The starting design is a 118-residue nanobody that sits against shikimate kinase from Croceimicrobium, making most of its contacts through CDR3.

The target: MKISLLGYMGSGKSSLAKLLAAHLELPLLDLDHLIEEECGQSVSELIFNRGELFFRQKEREILLDILQKPDFVLALGGGTPCYYDNMDQVNRSSISIYLERSIQDLYDVLAKDRRERPLIAHLADQDLKEFIAKHLFERREFYEKAIFKISQKQKDEEERLHSILNYLK

The starting nanobody: QVQLQESGGGLVQAGGSLRLSCAASGSIFSILVMGWYRQAPGKEREFVAAIDSGDKRYYADSVKGRFTISRDNAKNTVYLQMNSLKPEDTAVYYCAVLVFADGLDEYWGQGTQVTVSS

CDR3 reaches from target S44 and F48, past a glycine-rich loop, to F131 and H135. The framework and all three CDRs gather around the target stretch from R117 to L123. Numbering runs sequentially along each chain, not by an antibody scheme. Every structure and effect here comes from computational prediction, not measurement. Each mutant carries swaps in the binder and is compared with the parent sequence, the best design up to that point.

## Position 102

Binder D102 touches target V43 and hydrogen-bonds to the backbone of G78 and G79, but lies near the target's acidic D32 and E59. Does D102→G weaken or strengthen binding?

It weakens predicted binding, and no reliable pose emerges. Glycine removes the charge repulsion, but probably costs more in lost hydrogen bonds and added flexibility.

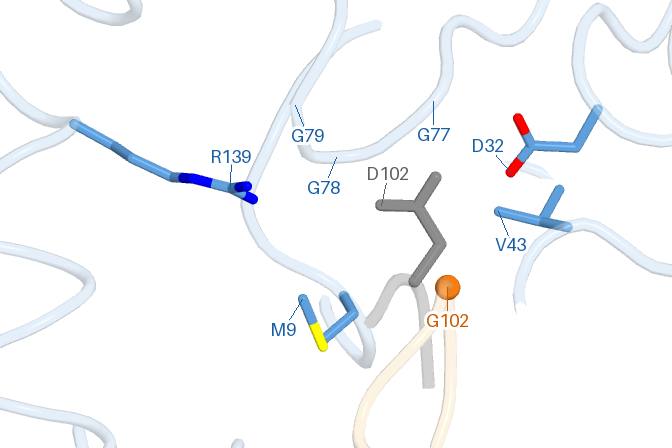
D102→G laid onto the parent's pose, with the old residue gray, the new one orange, and target residues including D32, G78 and G79 blue. The close-ups each come from a single predicted structure, whose polar contacts are dashed; the discussion ignores those that don't recur across predictions.

## Positions 35, 50, 101 and 102

Binder G35 and A101 only graze the target, A50 has no consistent partner, and D102 holds the glycine loop. Does G35→L + A50→W + A101→L + D102→M reduce affinity?

Yes, expected affinity falls. The binder cannot be placed with confidence, so both the added bulk and the missing aspartate remain suspects.

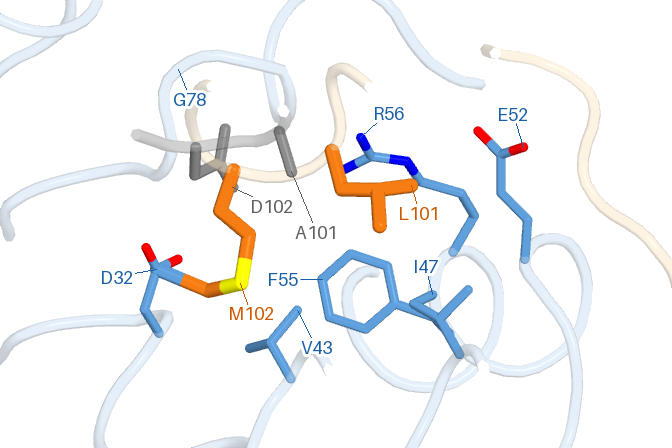
D102→M + A101→L, with target D32, I47, E52 and G78.

## Positions 27, 32, 101 and 102

Binder S27 and A101 brush target I47, binder L32 rests on target F131, and D102 again starts at the glycine loop. Does binding survive S27→G + L32→H + A101→D + D102→L intact?

No, it is predicted to weaken, again without a dependable pose. An aspartate next door apparently cannot rescue this combination, though no single swap can be blamed.

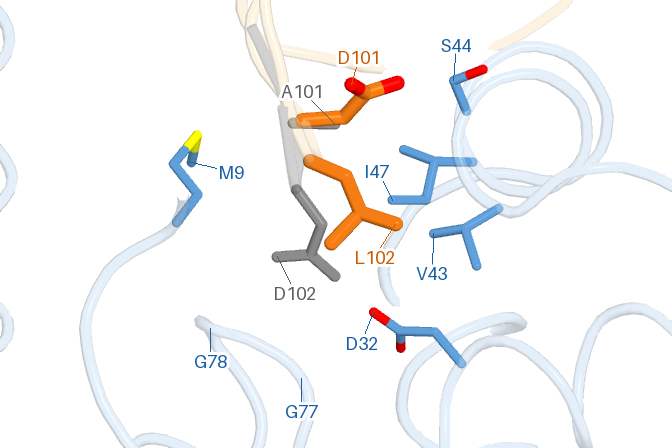
D102→L + A101→D, with target M9, D32, V43 and S44.

## Positions 33, 99 and 100

Binder V33 meets target L119 and L123, V99 meets target F48, and F100 nestles among target Y8, M9, L110, F131 and H135. Would V33→I + V99→I + F100→L bind any differently from the parent sequence?

No, essentially no differently in the prediction, so the parent stays. Both isoleucines keep the valines' partners, while L100 gives up target Y8 and L110. These sites seem to tolerate modest hydrophobic changes.

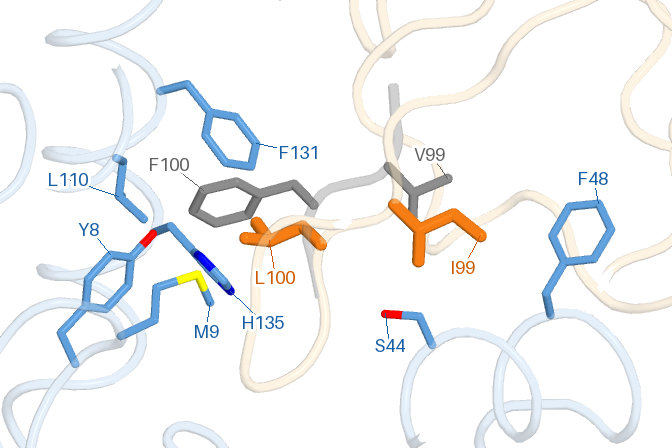
F100→L + V99→I, with target M9, F48, F131 and H135.

## Positions 58, 102 and 106

Binder Y58 hydrogen-bonds to the target backbone at H122, D102 at the glycine loop, and E106 at L119. Does Y58→H + D102→R + E106→W improve recognition of the target?

No, computed recognition worsens, and the pose is uncertain. Replacing three hydrogen-bonding side chains together may remove too much of what positions the binder.

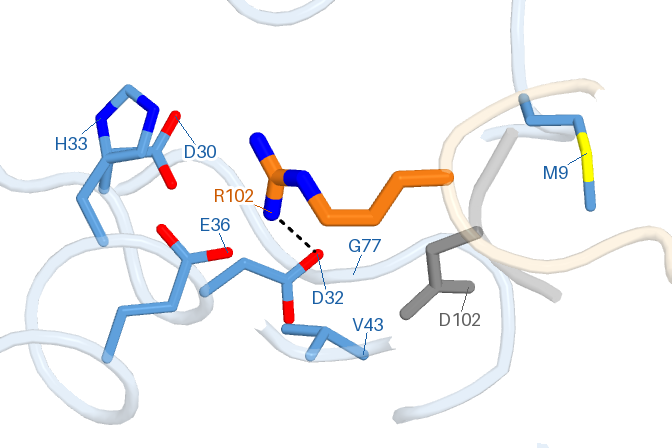
D102→R, with target D30, D32, E36 and V43.

## Positions 56, 100, 103 and 105

Binder K56 has no lasting contact, F100 sits in its largely hydrophobic pocket, G103 skims target M9, and D105 hydrogen-bonds to target S44. Does K56→R + F100→M + G103→E + D105→F loosen or tighten binding?

It tightens modelled binding, and this mutant becomes the parent sequence. Binder R56 forms a salt bridge with target D127, M100 lies against target F131 and H135, and F105 covers target V43 and S44. The new charge pair and aromatic packing may outweigh placing E103 near the target's acidic D32.

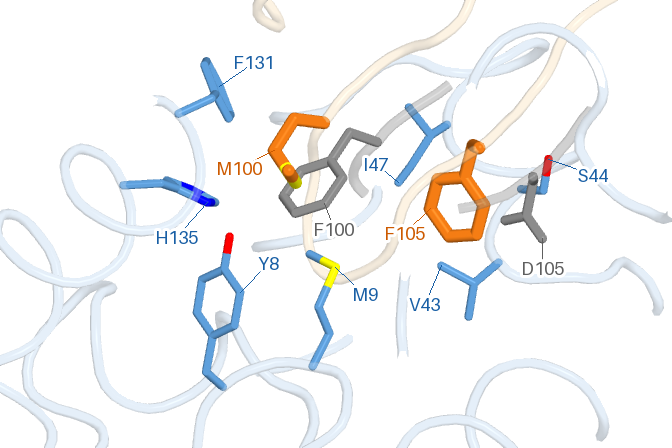
F100→M + D105→F, with target V43, S44, F131 and H135.

## Position 106

Binder E106 lies along target R117, P118 and L119, hydrogen-bonding to the L119 backbone. Does E106→Q lower affinity?

No, it raises predicted affinity and is carried forward. Glutamine keeps the same contacts, while binder A50 now meets target H122 and L98 meets target R117. A neutral amide may be cheaper to bury than a carboxylate, though the contacts alone do not settle it.

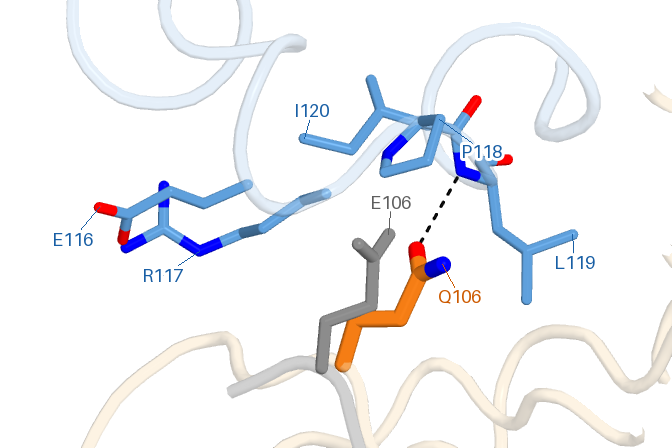
E106→Q, with target E116 through I120.

## Positions 29, 58 and 101

Binder F29 leans on target I47 and E52, and Y58 on target H122, while A101 hardly reaches target H135 and R139. Does binding come through F29→W + Y58→D + A101→L intact?

Yes, and it is predicted to improve, so all three swaps stay. W29 makes little contact, but L101 now meets target I47 and E52, and D58 hydrogen-bonds to target H122. Leucine plausibly takes over the patch that F29 vacates.

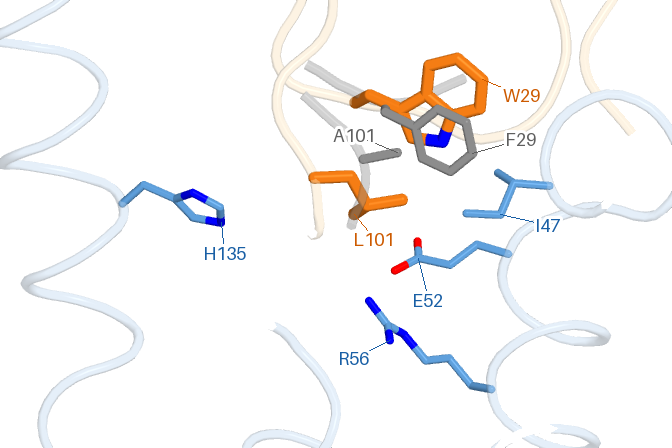
A101→L + F29→W, with target I47, E52, R56 and H135.

## Positions 101, 103, 105 and 107

Binder L101 covers target I47 and E52, and E103 lies near target D32. Binder F105 and Y107 both touch target S44, with Y107 bonding to its backbone. Would L101→N + E103→F + F105→Q + Y107→I change how the binder holds on?

Yes, it is expected to bind far more weakly. F103 finds target V43 and Q105 hydrogen-bonds to target S44, but N101 makes only glancing contacts and I107 loses the backbone bond. Polar side chains at 101 and 105 may be poor replacements for hydrophobic packing.

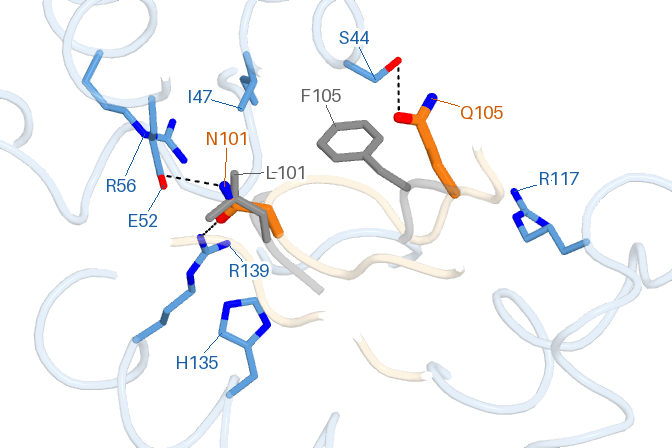
L101→N + F105→Q, with target S44, I47, E52 and R139.

## Positions 27, 50, 101 and 104

Binder S27 grazes target E52, A50 touches target H122, L101 covers target I47 and E52, and L104 sits against target L110 and R117. Does S27→Q + A50→P + L101→Y + L104→F confer better recognition?

No, modelled recognition worsens sharply. F104 reaches more hydrophobic neighbours, yet Y101 loses target E52 and binder D58 loses its hydrogen bond to target H122. Proline may disturb the strand beneath CDR2, or the rings may fit less comfortably than leucines.

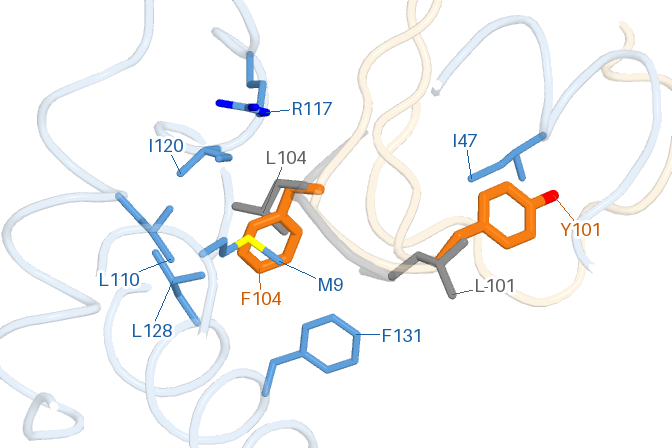
L104→F + L101→Y, with target I47, L110, I120 and F131.

## Positions 96, 97, 102 and 107

Binder A96 touches target L119, V97 just brushes it, and Y107 bonds to target S44. In this parent, D102 forms salt bridges with target R56 and R139. Does A96→L + V97→M + D102→T + Y107→L strengthen or weaken binding?

It greatly weakens predicted binding. L96 and M97 gain no partners, L107 lets go of target S44, and T102 offers hydrogen bonds in place of salt bridges. Binder E103 picks up target R139, but this seems insufficient compensation.

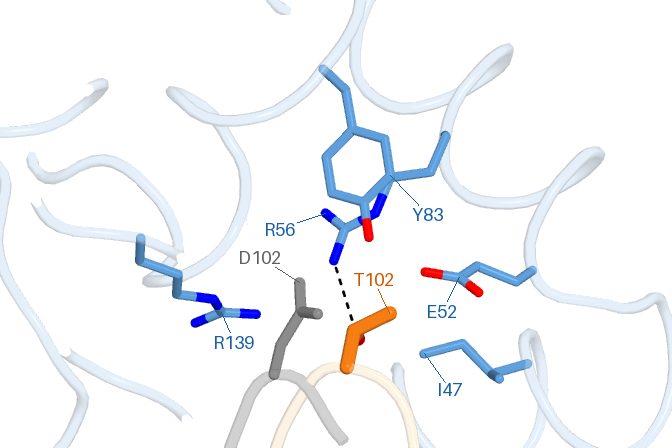
D102→T, with the old binder laid onto the new pose beside target E52, R56 and R139.

## Positions 50, 58, 96 and 104

Binder A50 and D58 engage target H122, A96 meets target L119, and L104 lies against target L110 and R117. Does A50→L + D58→N + A96→I + L104→I cost affinity?

Yes, computed affinity drops. L50 and I104 touch more residues, I96 keeps its partner, and N58 bonds to the backbone of target H122. Binder L98 and Q106 lose some packing, so extra bulk may be nudging a close fit apart.

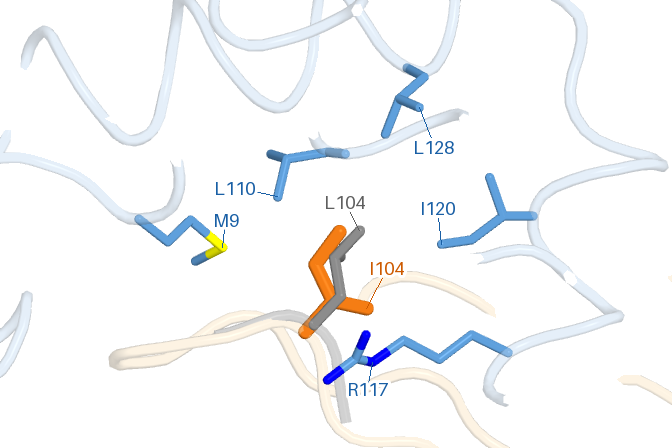
L104→I, with target M9, L110, R117 and I120.

## Position 102 beside E103

Binder D102 pairs with target R56 and R139 and bonds to the G79 backbone. Unlike in the starting design, it has an acidic neighbour, E103. Does binding survive D102→G in this setting?

No, the prediction is again for weaker binding. G102 makes only a backbone hydrogen bond to target R139. E103 takes over the links to target G79 and R139, but the salt bridge to target R56 goes unreplaced, which may explain the shortfall.

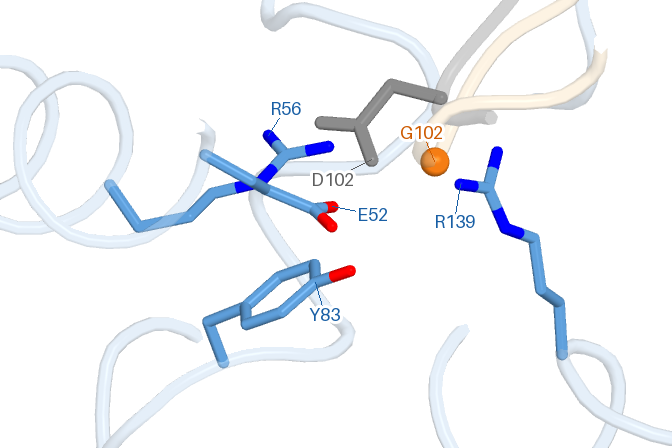
D102→G, with the old binder laid onto the new pose beside target R56, Y83 and R139.

## Positions 32, 106 and 107

Binder L32 rests on target L123 and F131, while Q106 and Y107 hydrogen-bond to the target backbone at L119 and S44. Would L32→W + Q106→F + Y107→Q bind differently from the parent sequence?

Yes, more weakly, as modelled. W32 adds target L128, but F106 and Q107 both lose the backbone bonds. Extra hydrophobic contact probably cannot pay for those well-placed polar links.

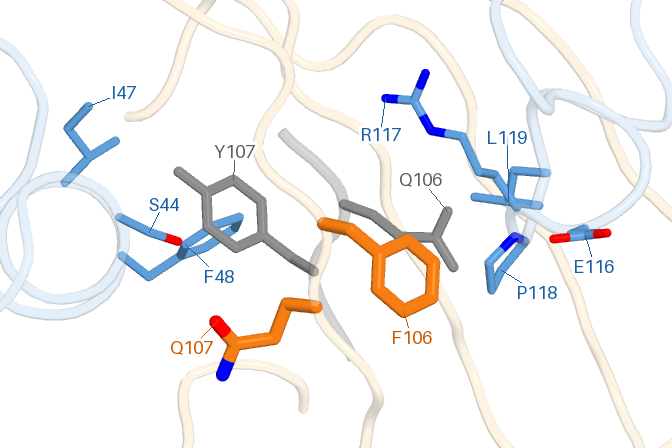
Q106→F + Y107→Q, with target S44, F48, P118 and L119.

## Position 53

Binder S53 makes only faint contact with target F131. Does S53→I bring improved recognition?

Yes, predicted recognition improves, and the swap joins the parent sequence. I53 lies against target D127, while binder S30, V33 and D52 gain contact with target F131, H122 and L123, respectively. The larger side chain seems to help CDR1 and CDR2 settle against the surface.

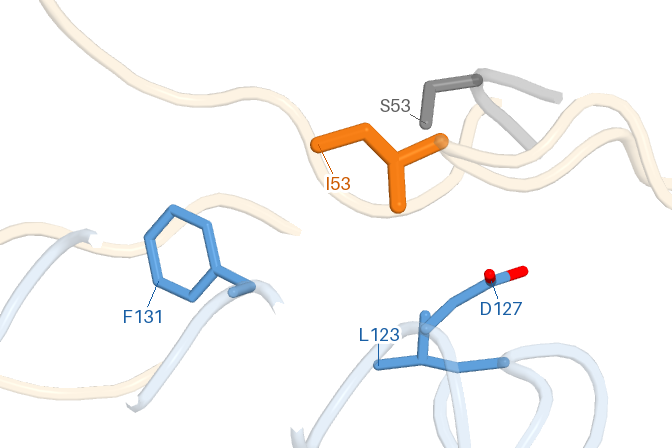
S53→I, with target L123, D127 and F131.

## Positions 28, 30, 97 and 105

Binder I28 touches target E52, S30 meets target F131, V97 skims target L119, and F105 spans target S44 and I47. Does I28→R + S30→A + V97→M + F105→I weaken or strengthen binding?

It weakens expected binding by a wide margin. A30 and M97 keep similar contacts, but R28 finds no stable partner, even with target E52 nearby, and I105 falls short of target I47. Lost packing on this side is a likely cause.

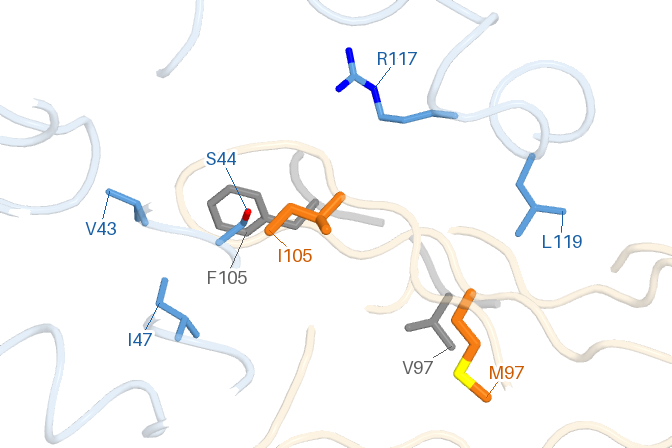
F105→I + V97→M, with target S44, I47 and L119.

## Position 96

Binder A96 sets its methyl group against target L119. Does A96→S reduce affinity?

No, computed affinity stays about level, and the parent sequence is kept. Serine only grazes target L119, suggesting that this small contact contributes little.

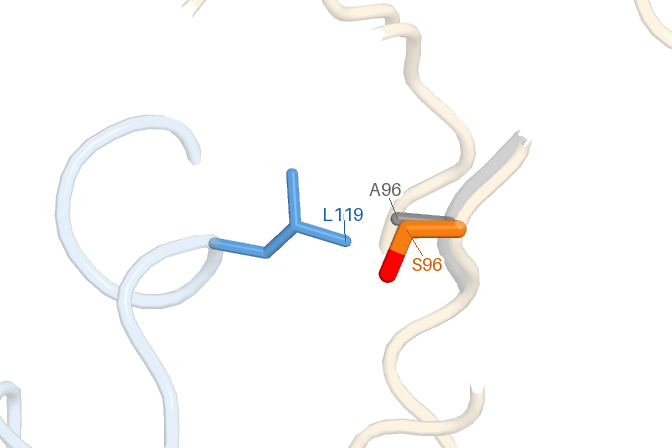
A96→S, with target L119.

## What the target favors

The best design carries F29→W + S53→I + K56→R + Y58→D + F100→M + A101→L + G103→E + D105→F + E106→Q. It has a confidently modelled interface and is predicted to bind far better than the starting nanobody.

Its sequence: QVQLQESGGGLVQAGGSLRLSCAASGSIWSILVMGWYRQAPGKEREFVAAIDIGDRRDYADSVKGRFTISRDNAKNTVYLQMNSLKPEDTAVYYCAVLVMLDELFQYWGQGTQVTVSS

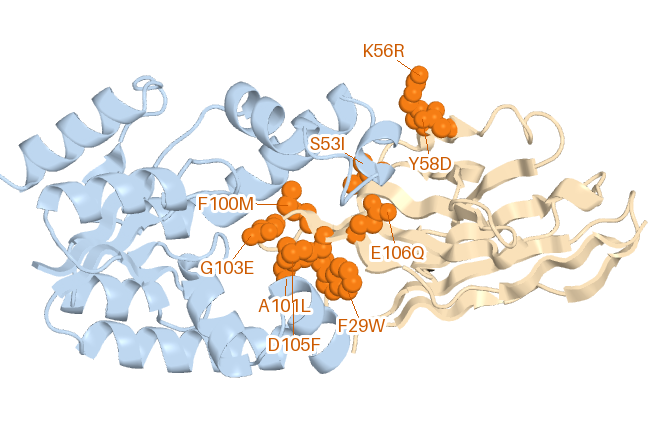
The whole final complex, with the target pale blue, the binder pale orange, and side chains that differ from the start as orange spheres.

The predictions favor a CDR3 that combines precise polar links with hydrophobic packing. The clearest preference is for aspartate at binder position 102, between target R56, R139 and the glycine loop: every mutant replacing it fares worse, including glycine alone in two settings. At 106, glutamine outperforms glutamate while keeping the bond to the target L119 backbone. Tyrosine at 107 appears useful for its bond to the target S44 backbone.

Around these links, the favored binder has leucine at 101 and phenylalanine at 105 over target I47, leucine at 104 against target L110, and a hydrophobic side chain at 100 beside target F131. These preferences, like that at 107, rest on combined swaps and are less certain. In CDR2, isoleucine at 53 helps by itself, while arginine at 56 and aspartate at 58 arrive in favorable combinations facing target H122 to D127.

The predictions discourage combinations that crowd binder positions 50 and 96, strip packing from target I47, or give up hydrogen bonds to the target backbone from CDR3. They favor side chains that fit while preserving those links over ones that simply touch more of the target.